A tryptophan on one strand of the target, a DUF6984 domain-containing protein from Hymenobacteraceae, offers a broad aromatic ring to a 122-residue nanobody. Every structure and outcome described here is a computed prediction, and none has been measured.

Target sequence: MTKRPIKEQELNLVKHLLQLTSKLNFDLTKFTTVIELEDGGMGSIRFINNKPARVYGTDLVQVEYIDEDKVPVLITVTIGNHQELFELEFWKVDFGKLLRNPNPSEITIKN

Starting nanobody: QVQLQESGGGSVQAGGSLKLSCAASGRLNDDTQIGWFRQAPGQDREFVATILGLTTTEYADSVKGRFTISRDNAKNTGYLQMNSLKPEDTAVYYCAAQEKRVRGGGVRITYWGQGTQVTVSS

Predicted complex (target, then binder):
Amino acid sequence: MTKRPIKEQELNLVKHLLQLTSKLNFDLTKFTTVIELEDGGMGSIRFINNKPARVYGTDLVQVEYIDEDKVPVLITVTIGNHQELFELEFWKVDFGKLLRNPNPSEITIKN
Amino acid sequence: QVQLQESGGGSVQAGGSLKLSCAASGRLNDDTQIGWFRQAPGQDREFVATILGLTTTEYADSVKGRFTISRDNAKNTGYLQMNSLKPEDTAVYYCAAQEKRVRGGGVRITYWGQGTQVTVSS
């Protein structure tokens, strides 16, 4: 998978999701390089850094977005085993492709 | 490679209950998402319910409050409890599994069962 700069839409979404949690401060100027995950067209990305043996640690925040076909998408910011931003995950509940990338205004918190 | 087998389907009268099981013949890891889908004759397969991890669930609006998805990690099995069944719930029900994480740049693969028939009569 090829490294690339994070897109503005991705960064804006991450900023929005991080503001939903009151206890964590991340310097987003340090999370500028990502890889696209081969997730079946859902658009998940992993933040790249130079730390060794990086693996998933925990979910930080999870929200819901309703795609154009009315299918829910779970959007999660995750933390890795070094307590760093790890992934922005999109997981469409019918396992289909993401049809449109969400804007922050389209995000809801699932009760 | 994971193989999935559904069981617990059958015929019931409206208002009845059924519990479907989805047994995996290969190992499911903690990152595996389990979902239930259904397909009535002449219709597209539709989403019913999914469980991510142990506690995060999502349901189609048509089944909310009547169906409950769950998972038993020790038995490597997912479940769909279906209560207050209606004739419109009649369909072949499919279990599906998908890994939550794309490890090492791999492809996210969806595994499907062969389906179990649920028939709800008036």

That tryptophan is target Trp91, flanked by target Val93 and Phe95 in a loop and by acidic residues such as target Glu89. Numbering runs sequentially along each chain, without an antibody scheme. Residues belong to the nanobody unless assigned to the target. Each design is compared with the template, the best sequence so far.

## Design 1

Q: What does p.Gln98Lys + p.Lys100Tyr + p.Arg101Ile do in CDR3?

A: It underperforms in silico, so the starting nanobody remains the template. No reliable pose emerges. In the template, Gln98 hydrogen-bonds to target Trp91, Lys100 pairs with target Asp59, and Arg101 pairs with target Asp59 and Glu89. Removing two positive charges from this acidic patch may be the cost.

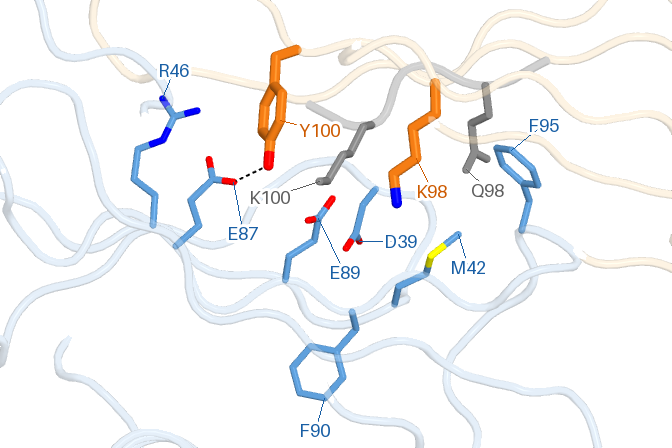
Replacements p.Gln98Lys + p.Lys100Tyr near target Glu89 and Phe95, with old side chains gray, new ones orange and target residues blue. Here and below, any dashes link polar atoms that lie close in one sampled model; the text goes by what most predictions agree on, which may be fewer bonds.

## Design 2

Q: How does p.Thr56Asn + p.Glu58Tyr fare in CDR2?

A: It is predicted to be beneficial and becomes the template. Glu58 forms a salt bridge with target Lys110 but sits near the like charge of target Glu64. Tyr58 gives up both while still resting against target Pro72 and Val93, so relief of repulsion is a plausible explanation. Asn56 only grazes the target.

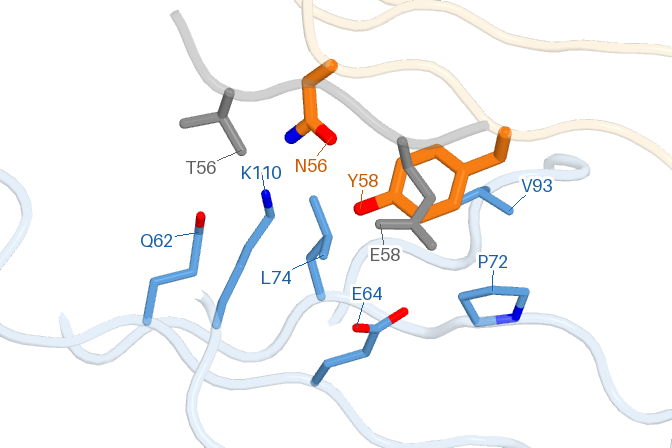
Replacements p.Thr56Asn + p.Glu58Tyr with target Glu64, Pro72, Val93 and Lys110.

## Design 3

Q: What follows from p.Gly35Asp + p.Leu52Pro + p.Ala96Met, one replacement in each CDR?

A: The design underperforms badly in silico, cannot be placed reliably, and is dropped. Gly35 and Ala96 lie by target Phe95, and Leu52 leans on target Trp91. A charge or extra bulk may fit poorly beside these rings, and proline could distort CDR2.

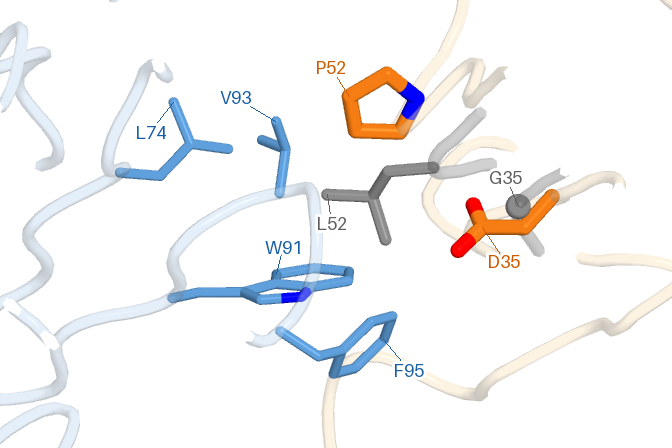
Replacements p.Gly35Asp + p.Leu52Pro with target Trp91, Val93 and Phe95.

## Design 4

Q: What happens with the rings introduced by p.Thr50His + p.Arg108Phe?

A: They are predicted to be strongly deleterious together, and the template stays. The pose becomes uncertain. Thr50 in CDR2 ordinarily hydrogen-bonds to the backbone of target Val93, where histidine may be too large. Phenylalanine in CDR3 cannot reproduce the salt bridge from Arg108 to target Glu89.

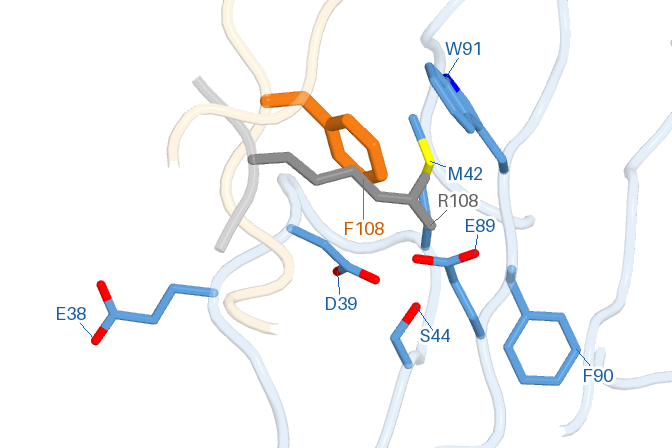
Replacement p.Arg108Phe with target Glu38, Asp39, Glu89 and Trp91.

## Design 5

Q: How about p.Thr50Glu + p.Gln98Met?

A: This pair falls far below the template in silico and is discarded, with no trustworthy pose. Glutamate would bring length and charge up against target Val93, while methionine lacks the amide with which Gln98 bonds to target Trp91. Either could be responsible.

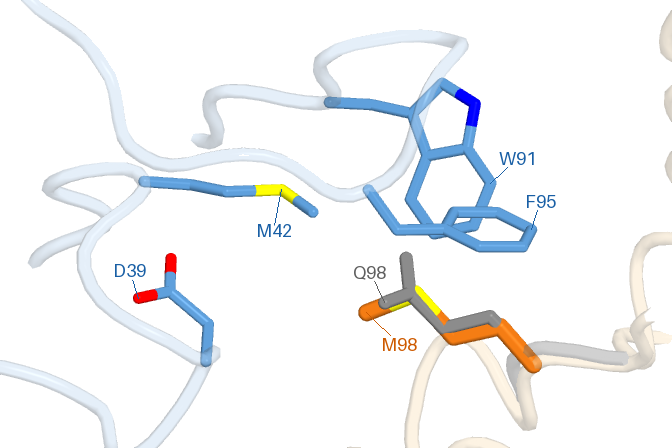
Replacement p.Gln98Met with target Met42, Trp91 and Phe95.

## Design 6

Q: What comes of p.Gly104Asn + p.Val107Ile, farther along CDR3?

A: The pair outperforms in silico and is carried forward. Gly104 and Val107 only skim the surface, whereas Asn104 lies against target Val55 and makes a backbone hydrogen bond to target Arg46, and Ile107 settles against target Glu38. Arg103 and Gly106 gain backbone bonds too, suggesting a better-seated loop, although Leu52 loses touch with target Trp91.

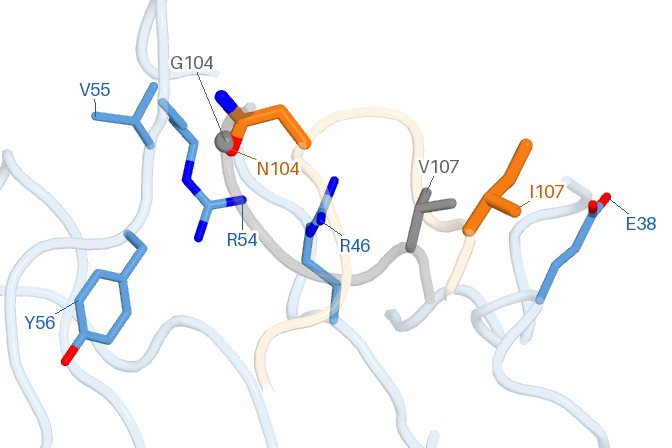
Replacements p.Gly104Asn + p.Val107Ile with target Glu38, Arg46 and Val55.

## Design 7

Q: What is the effect of p.Thr50Trp + p.Ala96Trp?

A: A large deleterious effect is predicted, leaving the template unchanged. The small original side chains already reach target Val93 and Phe95, respectively. No dependable pose is found with the tryptophans, perhaps because there is no room for them.

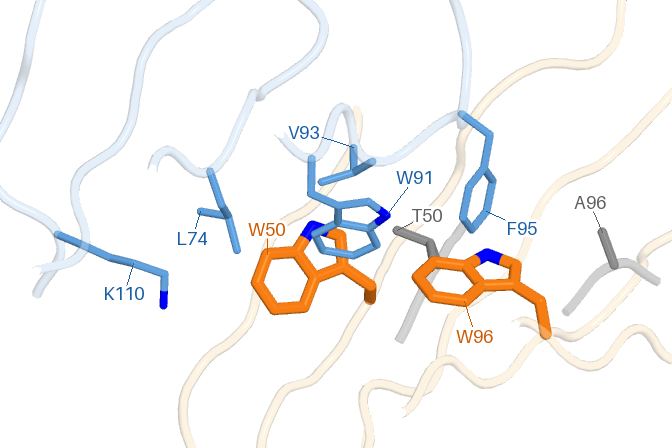
Replacements p.Thr50Trp + p.Ala96Trp with target Trp91, Val93 and Phe95.

## Design 8

Q: Where does p.Gly35Phe + p.Asn56Tyr lead?

A: It underperforms by a wide margin in silico and is set aside. Both positions gain contact: Phe35 meets target Trp91 and Phe95, and the nanobody's Tyr56 meets target Leu74 and Lys110. However, Lys100 loses target Glu89 and Trp91, and Gln33 loses target Phe95. The added bulk may displace more useful interactions.

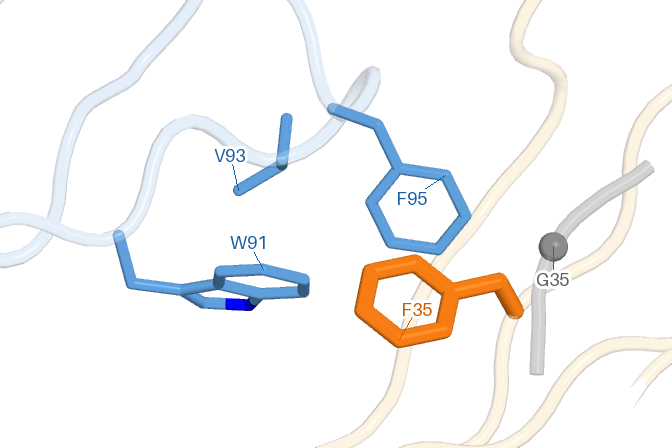
Replacement p.Gly35Phe with target Trp91, Val93 and Phe95.

## Design 9

Q: How does CDR3 respond to p.Ala96Met + p.Lys100Ile + p.Arg101Lys?

A: The combination is predicted to be highly deleterious and is not kept. Its placement is unreliable. Isoleucine cannot supply the bonds from Lys100 to target Thr76 and Glu89. Lysine retains the charge of Arg101 but may suit target Tyr56 less well, and methionine may crowd target Phe95.

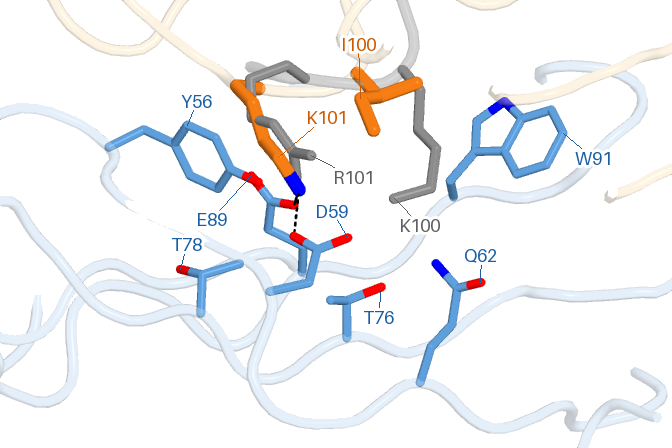
Replacements p.Lys100Ile + p.Arg101Lys with target Tyr56, Asp59, Thr76 and Glu89.

## Design 10

Q: What does p.Leu52Ile + p.Asn56Asp + p.Gly105Ser bring?

A: It outperforms by a wide margin in silico and takes over as the template. Neither Leu52 nor Asn56 holds a steady contact, but Ile52 rests against target Trp91 and Asp56 forms a salt bridge with target Lys110. Ser105, like the glycine before it, only brushes target Met1. The CDR2 contacts are the likelier explanation, though no replacement is tested alone.

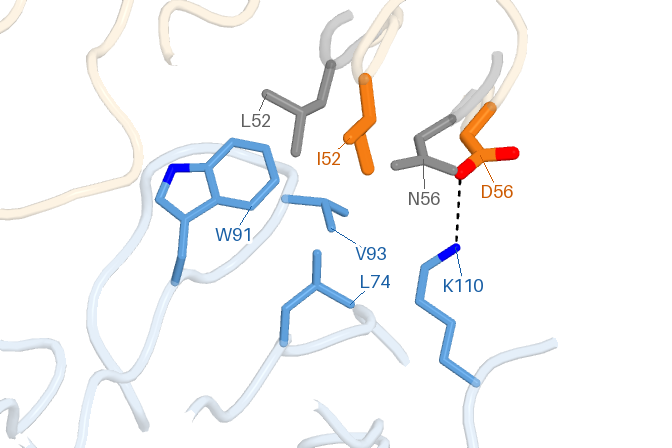
Replacements p.Leu52Ile + p.Asn56Asp with target Trp91 and Lys110.

## Design 11

Q: What results from p.Ala97Trp + p.Ile107Arg in CDR3?

A: The prediction is deleterious, so the template stands. Position 97 makes no steady target contact with either side chain. Arg107 lies against target Glu38 as isoleucine does, without forming a salt bridge. Meanwhile Lys100 loses target Leu74, Thr76 and Glu89, which hints at a shifted loop.

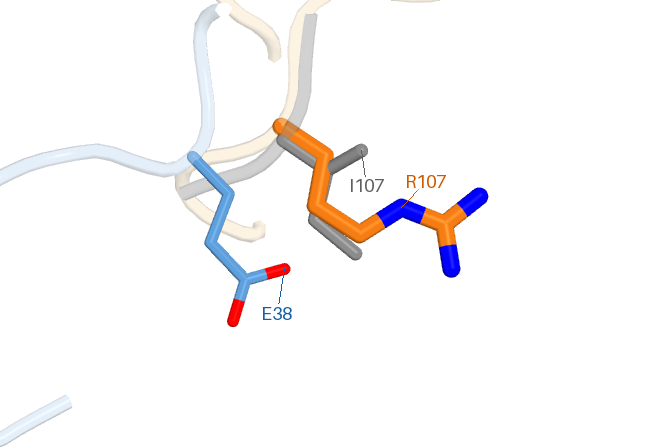
Replacement p.Ile107Arg beside target Glu38.

## Design 12

Q: How does p.Gln98Arg + p.Lys100Tyr compare?

A: It underperforms markedly in silico and is left behind. Arg98 trades the hydrogen bond to target Trp91 for one to the backbone of target Asp39. Tyr100 stays against target Trp91 and bonds to target Gln62, but gives up target Thr76 and Glu89. Thr50 and Ile52 also lose interactions with target Val93 and Trp91.

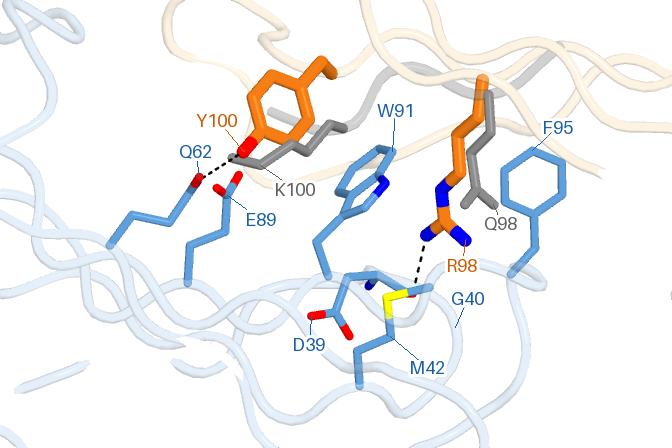
Replacements p.Gln98Arg + p.Lys100Tyr with target Asp39, Gln62, Glu89 and Trp91.

## Design 13

Q: And what about p.Gln98Arg + p.Arg108Val?

A: This is predicted to be neutral, and the template is retained. Arg98 lies against target Met42, Trp91 and Phe95 and bonds to the backbone of target Lys92. Val108 loses the salt bridge to target Asp39 but keeps the backbone pairing with target Glu38. Arg98 is tolerated here, which points toward Tyr100 as the problem in design 12, unless Val108 compensates.

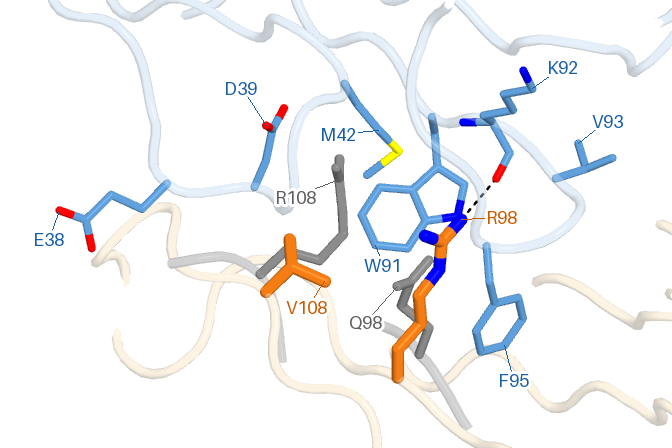
Replacements p.Gln98Arg + p.Arg108Val with target Glu38, Asp39, Trp91 and Lys92.

## Design 14

Q: What does p.Arg101Tyr + p.Asn104Gly change?

A: It is predicted to be strongly deleterious and is not adopted. Arg101 lies against target Tyr56 and hydrogen-bonds to it, whereas Tyr101 hardly reaches the target. Gly104 keeps the backbone bond to target Arg46 but loses target Val55. Arg103 takes over at target Tyr56, apparently without making up the difference.

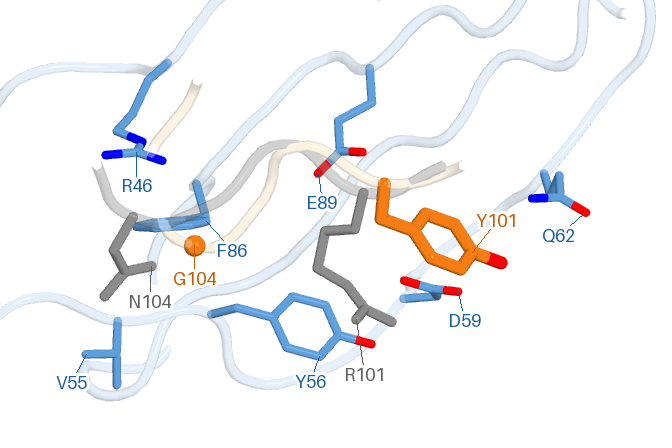
Replacements p.Arg101Tyr + p.Asn104Gly with target Arg46, Val55 and Tyr56.

## Design 15

Q: How does p.Gln98Ile + p.Arg101Trp turn out?

A: In silico it underperforms heavily, and the template holds. Ile98 touches target Trp91 and Phe95 but cannot make the side-chain hydrogen bond. Trp101 leaves target Tyr56 and only skims target Glu87 and Glu89. An aromatic ring seems a poor substitute for arginine amid these acids.

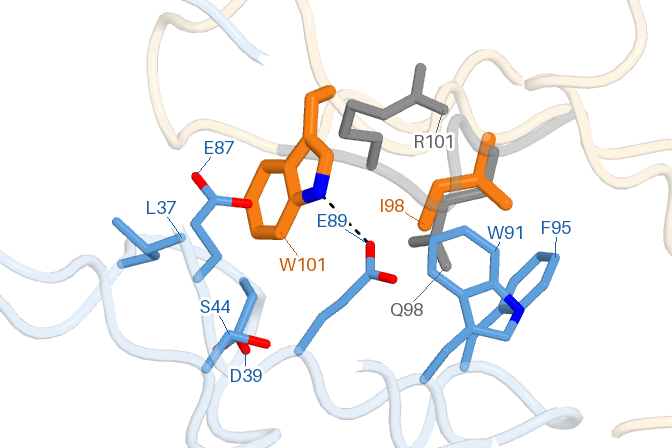
Replacements p.Gln98Ile + p.Arg101Trp with target Glu87, Glu89, Trp91 and Phe95, the old binder laid onto the new pose.

## Design 16

Q: What is the outcome of p.Asp56Asn + p.Tyr58Phe + p.Lys100Asn?

A: The trio is predicted to be deleterious and does not replace the template. Asn56 loses the salt bridge to target Lys110. Phe58 keeps target Pro72 and Val93 but lacks the hydroxyl that bonds to the backbone of target Lys70. Asn100 retains target Trp91 while losing target Leu74, Thr76 and Glu89. The shares of these losses cannot be separated.

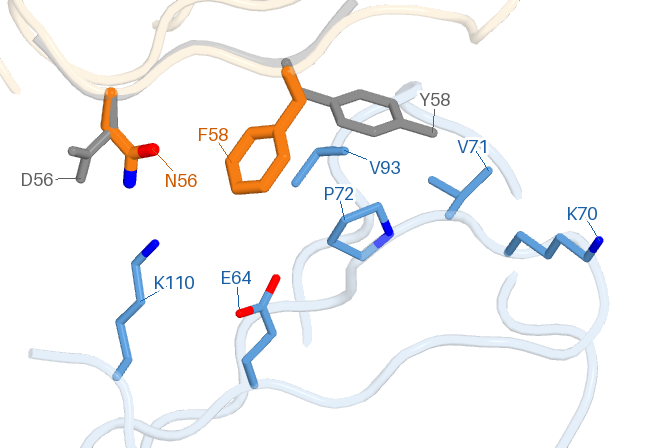
Replacements p.Asp56Asn + p.Tyr58Phe with target Lys70, Pro72, Val93 and Lys110.

## What the target asks of a binder

Design 10 is the best overall, far outperforming the start in silico with a confidently modelled interface. It carries p.Leu52Ile + p.Thr56Asp + p.Glu58Tyr + p.Gly104Asn + p.Gly105Ser + p.Val107Ile.

Final nanobody: QVQLQESGGGSVQAGGSLKLSCAASGRLNDDTQIGWFRQAPGQDREFVATIIGLTDTYYADSVKGRFTISRDNAKNTGYLQMNSLKPEDTAVYYCAAQEKRVRNSGIRITYWGQGTQVTVSS

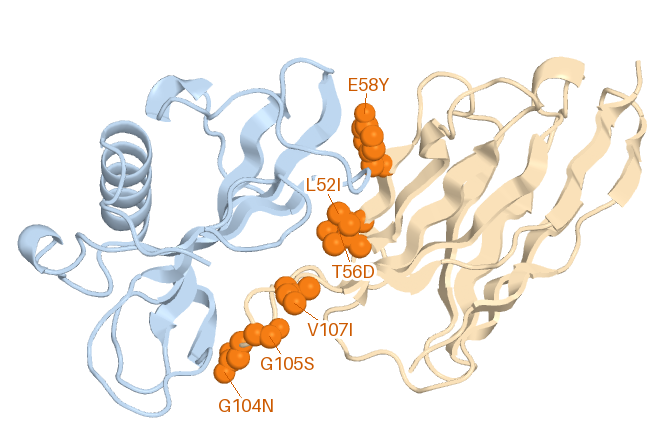
The whole final complex, with the target pale blue, the binder pale orange and side chains that differ from the start as orange spheres.

The predictions favor close cover of target Trp91, Val93 and Phe95 by Ile52, Gln98, framework Phe37 and small residues at 35, 50 and 96. In CDR2, they favor an acid at 56 for target Lys110 and a tyrosine at 58 against target Pro72. In CDR3, they favor Lys100 for target Thr76 and Glu89, Arg101 for target Tyr56, and Asn104 and Ile107 in a loop whose backbone bonds to target Arg46 and Glu38. Positions 98 and 108 show some latitude, at least when changed together.

The predictions argue against enlarging 35, 50 or 96 and against replacing Lys100 or Arg101. Every design that does so underperforms, though each carries several replacements, so the case rests on the repeated pattern.